Mutating a nanobody against a PadR family transcriptional regulator

The target is a PadR family transcriptional regulator from Bacillales, possibly a single domain of it: MRSDILRGHLDSIILRLLREGDSYGYELSKTISRWTAGKFEIKEATLYAVFQRLEKKQLIDSYFGERTHGGKRKYYTITPLGRAYLHEMVNEWREVKEIVDTFLEGTDE

The starting nanobody, numbered sequentially along its chain, is: QVQLQESGGGLVQPGGSLRLSCAASGTTYSLLLMGWYRQAPGKERELVASIFRSGSKNYAESVEGRFTISRDNVKNTLYLQMNSLKPEDTAMYYCRDMDRDSWGQGTQVTVSS

The site on the target combines a helical face, made of Leu81, Ala84, Tyr85, Glu88, Met89 and Glu92, with the helical Lys56 and Lys57 and the loop residue Gln58. In the starting design, the binder's Leu32, Leu33 and Phe52 gather around target Tyr85, while its Ser54 and Ser56 hydrogen bond to Glu88. Binder Tyr37, in the framework, hydrogen bonds to target Gln58, and Asp99 and Asp101 in CDR3 pair with the target's lysines.

All structures here are predicted, and every outcome is computed from those models rather than measured. Each trial mutates the working design, the best nanobody so far, and is compared with it.

The first trial, L33P + S54N, ranks worse. Binder Leu33 in CDR1 rests against target Tyr85, and binder Ser54 in CDR2 hydrogen bonds to target Glu88. The variant has no reliable pose, so its contacts are unknown. Proline could distort the loop and asparagine could misplace the hydrogen bond, but the trial cannot separate these effects.

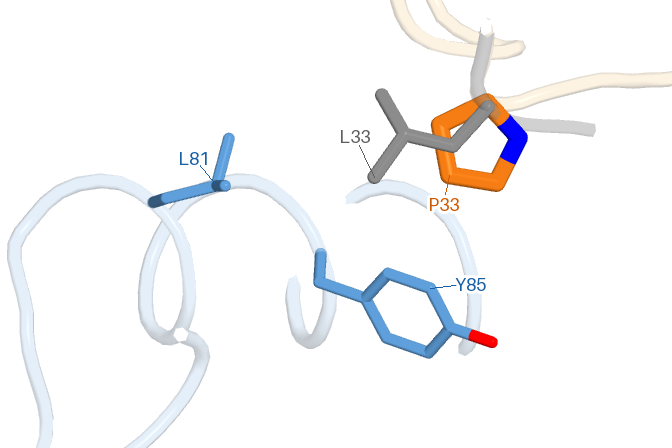
L33P near target Leu81 and Tyr85, with the variant laid onto the earlier pose, the old side chain gray, the new one orange and target residues blue. Here and below, any dashes link polar atoms that lie close in one sampled model; a bond that most other predictions lack is treated as absent in the text.

L32K + L33I is disfavored by the calculation. These CDR1 leucines both contact target Tyr85, with Leu32 also reaching Met89, and without them the nanobody cannot be placed with confidence. A charge may be unwelcome on this hydrophobic patch, or isoleucine's branch near the backbone may fit poorly.

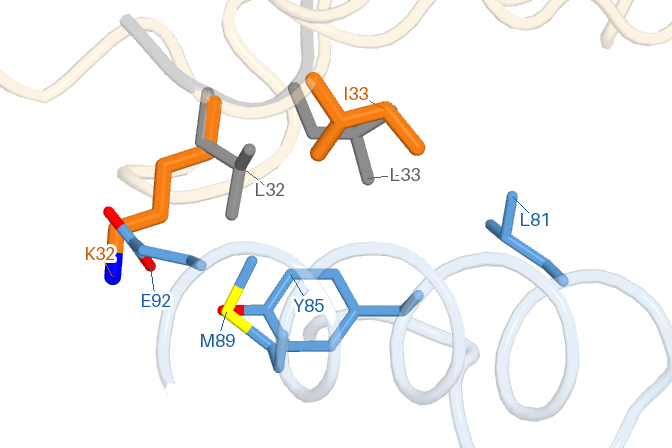
L32K + L33I beside target Leu81, Tyr85, Met89 and Glu92.

L32F ranks far better and becomes the working design. The binder's new phenylalanine keeps the leucine's contacts with target Tyr85 and Met89 and extends to Glu88 and Glu92. The likely explanation is that a broad, flat ring covers more of the helix, including the carbon portions of the glutamate side chains, without adding a polar group that needs a partner.

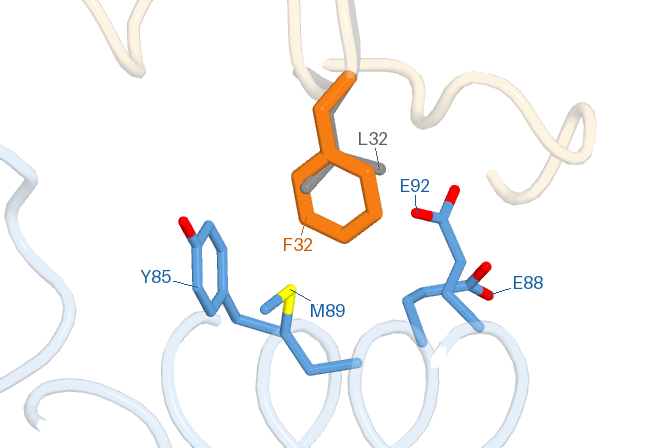
L32F with target Tyr85, Glu88, Met89 and Glu92.

R96Y is computed to be strongly unfavorable. In the working design, binder Arg96 in CDR3 hydrogen bonds to the backbone of target Lys56, whereas the tyrosine variant finds no convincing pose. Arginine is long, flexible and well suited to donating to a backbone carbonyl, and a rigid ring probably cannot reproduce that geometry.

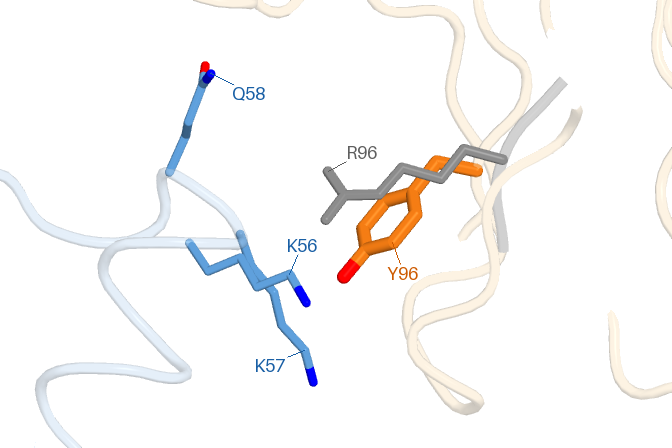
R96Y near target Lys56, Lys57 and Gln58.

With S56N + K57T, both in the binder's CDR2, the ranking is essentially unchanged. Asn56 takes over the serine's hydrogen bond to target Glu88, and binder position 57 makes no consistent contact as either lysine or threonine. The interface thus looks much as before, and neither mutation is kept.

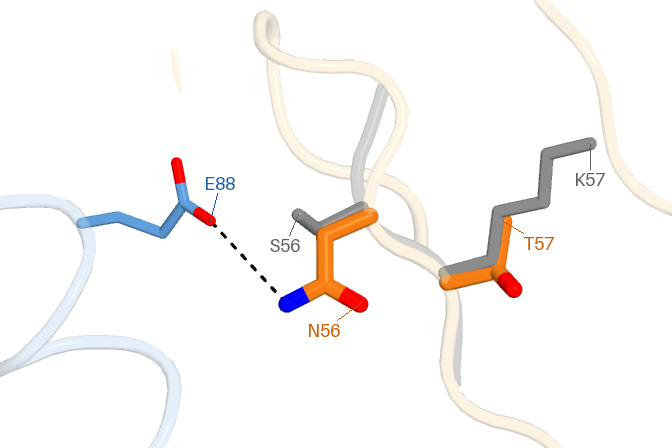
S56N + K57T with target Glu88.

F32V + D101Y ranks far worse. It removes the binder ring that lies across target Tyr85, Glu88, Met89 and Glu92, along with the CDR3 aspartate that touches target Lys56 and forms a salt bridge with it. No dependable complex emerges. Valine covers less surface and tyrosine has no negative charge to offer, so either mutation could be responsible.

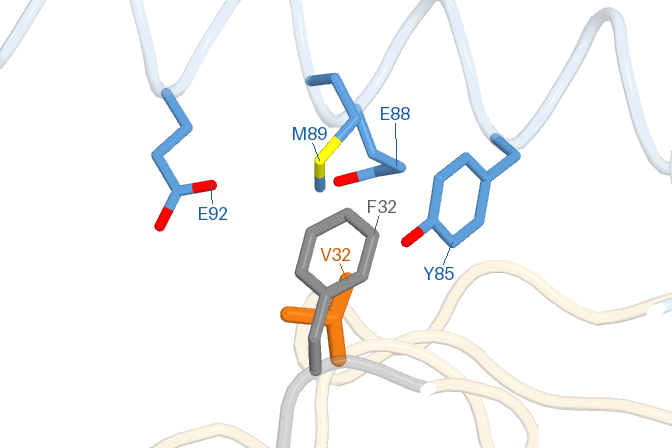
F32V beside target Tyr85, Glu88, Met89 and Glu92.

S56N on its own is computed to be about neutral. Again the binder's asparagine hydrogen bonds to target Glu88 as the serine does. A hydroxyl and an amide can both donate to a carboxylate, and there seems to be room here for either. The working design keeps its serine.

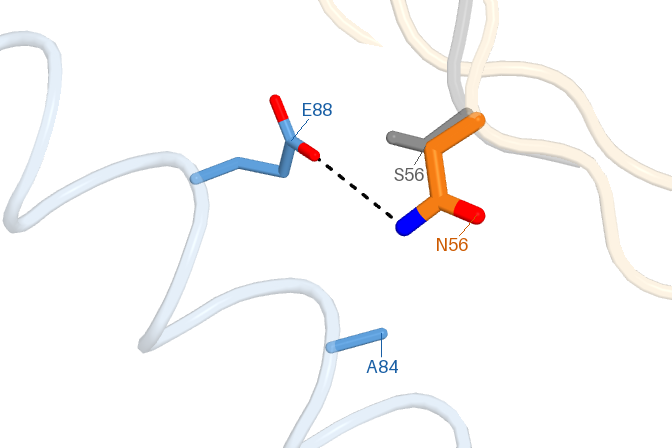
S56N near target Ala84 and Glu88.

L33R + S54G is heavily disfavored, and the variant's placement is uncertain. Arginine puts a charge where binder Leu33 meets the ring of target Tyr85, while glycine deletes the hydroxyl with which binder Ser54 engages Glu88. Both are plausible costs, though their shares are unknown.

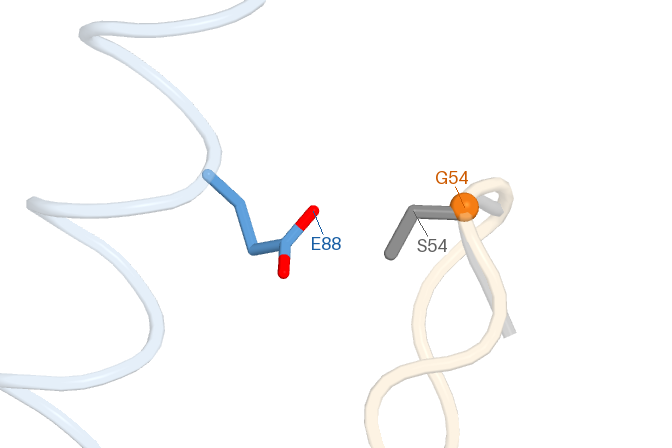
S54G near target Glu88, with the variant laid onto the earlier pose.

L33G ranks far below the working design. Removing just this binder side chain, which lies against target Tyr85, is enough to leave the model without a trustworthy pose. Glycine presumably opens a gap in the hydrophobic contact and may also loosen CDR1 right beside Phe32.

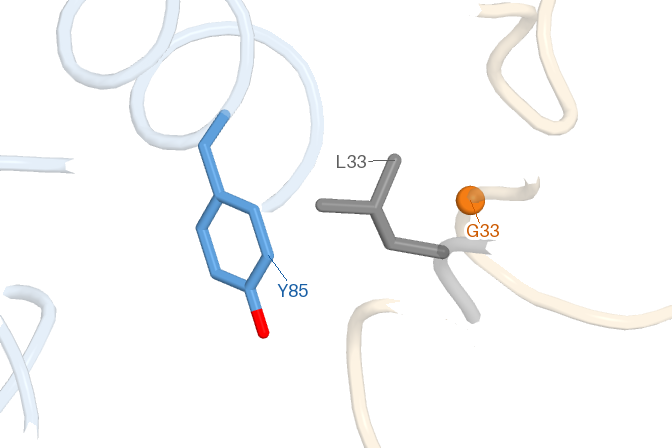
L33G with target Tyr85.

K57T leaves the ranking about where it is and is not adopted. Neither the binder's lysine nor its replacement holds a lasting contact with the target. This agrees with the earlier double mutation and suggests that the charge at this CDR2 position contributes little.

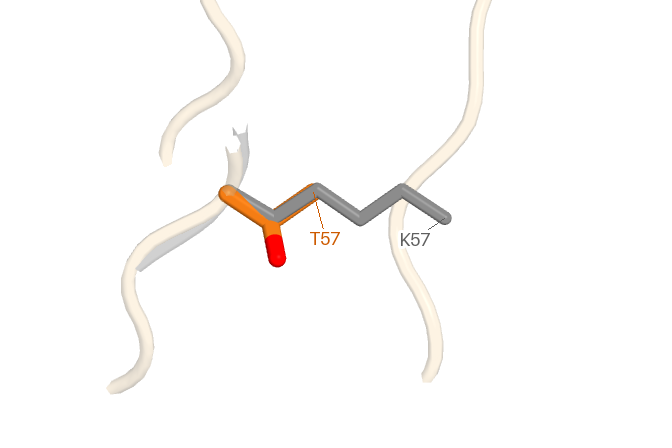
K57T in the binder, with no target residue close enough to draw.

The calculation strongly disfavors R53I + S54N. In the working design, binder Arg53 forms a salt bridge with target Glu92, next to the hydrogen bond from Ser54 to Glu88, and the variant yields no credible pose. Isoleucine cannot pair with an acid, which may explain the result. However, S54N has now appeared in two poorly ranked pairs, so the arginine's importance is not established separately.

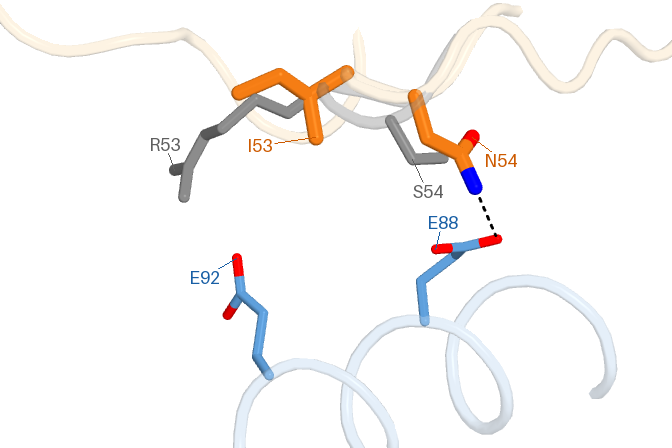
R53I + S54N near target Glu88 and Glu92.

S54D is computed to be very unfavorable, with no well-defined complex. The binder's serine can donate a hydrogen bond to target Glu88, whereas aspartate normally cannot, and it brings a negative charge up to another. Repulsion is a reasonable inference. Since the variants carrying asparagine or glycine here also fare poorly, albeit alongside other mutations, the small hydroxyl itself may matter too.

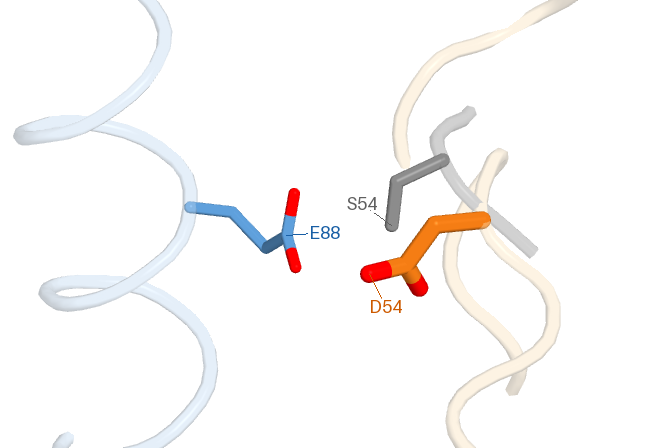
S54D beside target Glu88.

F32I + R96N ranks much worse. The binder gives up both the ring spanning the target helix from Tyr85 to Glu92 and the arginine that reaches the backbone of target Lys56, and the prediction no longer settles on a pose. Each replacement is shorter than the original and may fall short of its partners, but neither is tested alone.

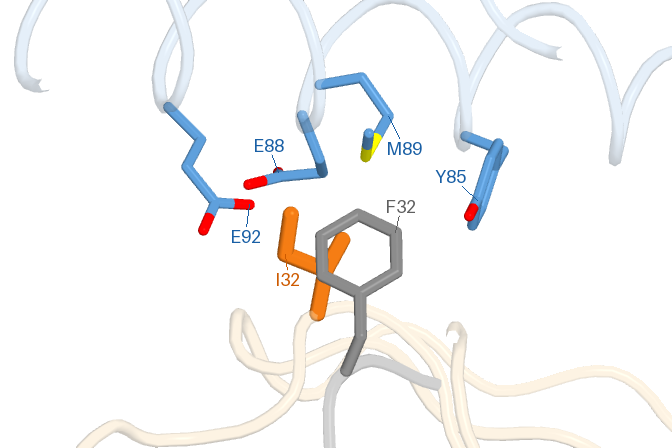
F32I with target Tyr85, Glu88, Met89 and Glu92.

N58V + M98I is favored by the calculation and is carried forward. Binder Asn58 in CDR2 only grazes target Leu81 and Ala84, while Val58 sits properly against Leu81. In CDR3, Met98 brushes target Lys57, Gln58 and Leu81, while Ile98 makes a firmer contact with that lysine. Elsewhere, binder Leu33 now reaches Leu81, and binder Arg96 gains a hydrogen bond to target Gln58, although Phe32 no longer contacts Glu92. Compact hydrophobic side chains plausibly suit the leucine and the lysine's carbon chain, allowing the interface to settle a little differently. The credit belongs to the pair.

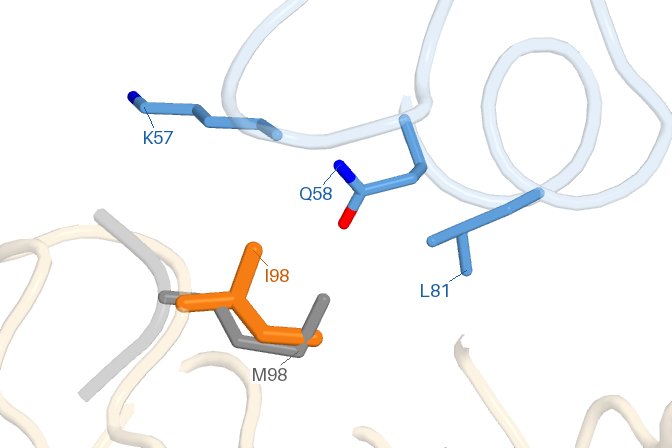
M98I near target Lys57, Gln58 and Leu81.

F32Y + F52R ranks far worse than this new working design. Binder Phe32 covers target Tyr85, Glu88 and Met89, and Phe52 in CDR2 covers Leu81, Ala84, Tyr85 and Glu88. The variant cannot be positioned reliably. Putting a charge in place of such a central ring looks costly, even near a glutamate, but the added hydroxyl at position 32 could also contribute.

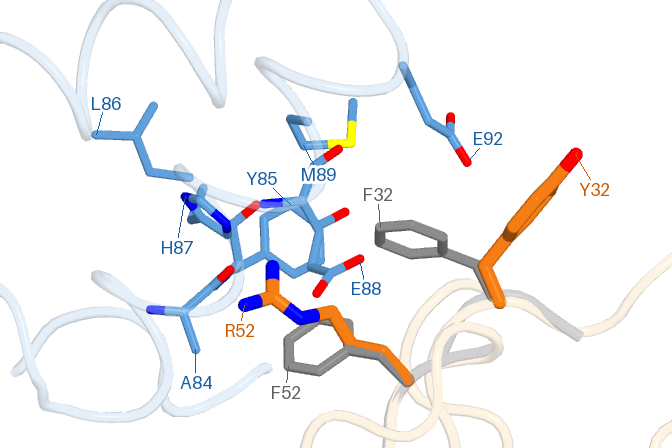
F32Y + F52R, laid onto the earlier pose, beside target residues including Ala84, Tyr85, Glu88, Met89 and Glu92.

F32M + L33M is computed to be strongly unfavorable. Binder Met32 retains only target Met89, losing the ring's contacts with Tyr85 and Glu88. Met33 keeps target Leu81 and Tyr85 and adds Leu59, while the hydrogen bond from binder Asp99 to Tyr85 disappears. The weaker modelled hold on Tyr85 may outweigh the added contact, which suggests that shape matters here as well as hydrophobicity.

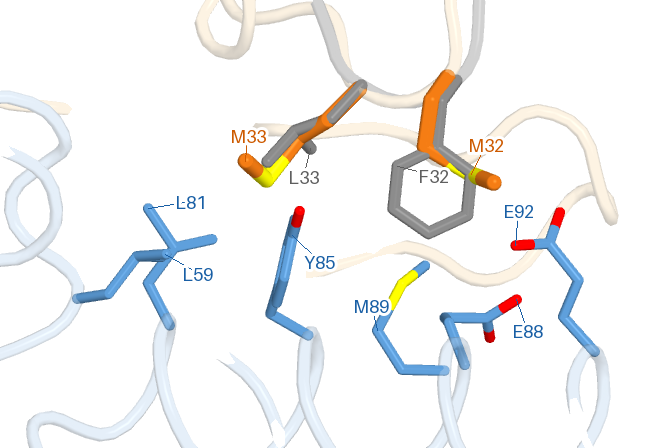
F32M + L33M with target Leu59, Leu81, Tyr85, Glu88, Met89 and Glu92.

Y29S ranks about the same and is not taken up. This CDR1 position has no persistent contact with the target as either tyrosine or serine, which probably explains why losing a whole aromatic ring makes so little difference.

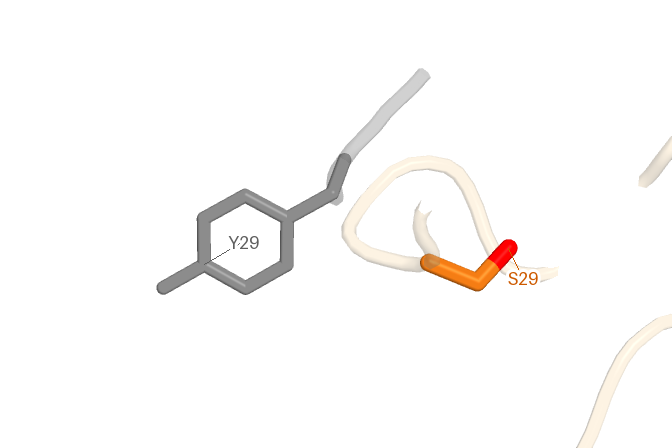
Y29S in the binder, with no target residue near enough to show.

The best design overall carries L32F + N58V + M98I. It ranks far better than the starting nanobody, and its predicted interface is moderately confident.

Its sequence is: QVQLQESGGGLVQPGGSLRLSCAASGTTYSLFLMGWYRQAPGKERELVASIFRSGSKVYAESVEGRFTISRDNVKNTLYLQMNSLKPEDTAMYYCRDIDRDSWGQGTQVTVSS

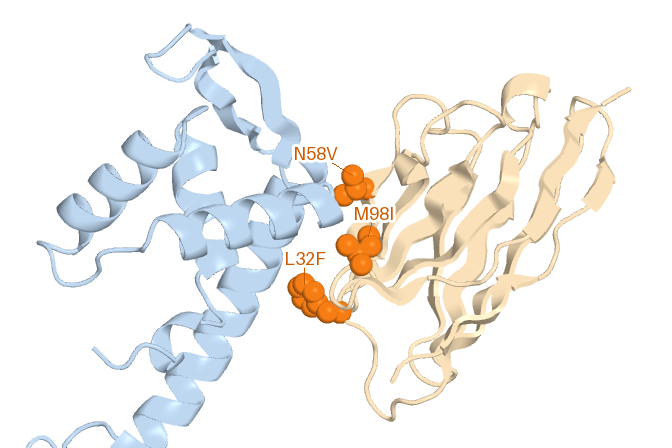
The final complex, with the target pale blue, the binder pale orange and the side chains that differ from the start as orange spheres.

On this target, the predictions favor well-fitted hydrophobic cover for Leu81, Tyr85 and Met89. The clearest gain comes from phenylalanine at binder position 32, working beside Leu33 and Phe52. Val58 and Ile98, favored as a pair, add compact contacts with target Leu81 and Lys57.

Around that patch, the models favor complementary polar groups. Target Glu88 takes hydrogen bonds from binder Ser54 and from serine or asparagine at position 56, and Glu92 pairs with binder Arg53. At the other end, binder Arg96 reaches the backbone of target Lys56 and joins Tyr37 in hydrogen bonding to Gln58. Binder Asp99 and Asp101 pair with target Lys57 and Lys56, respectively, and Asp99 also hydrogen bonds to Tyr85. Binder positions 29 and 57 tolerate the substitutions tried.

The calculations argue most directly against stripping the side chain from binder position 33, placing an acid at 54 and replacing Arg96 with tyrosine. With less certainty, because those mutations come in pairs, they also discourage exchanging Phe32 for an aliphatic residue or tyrosine, putting charges at binder positions 32, 33 or 52, and giving up the salt bridges made by Arg53 and Asp101.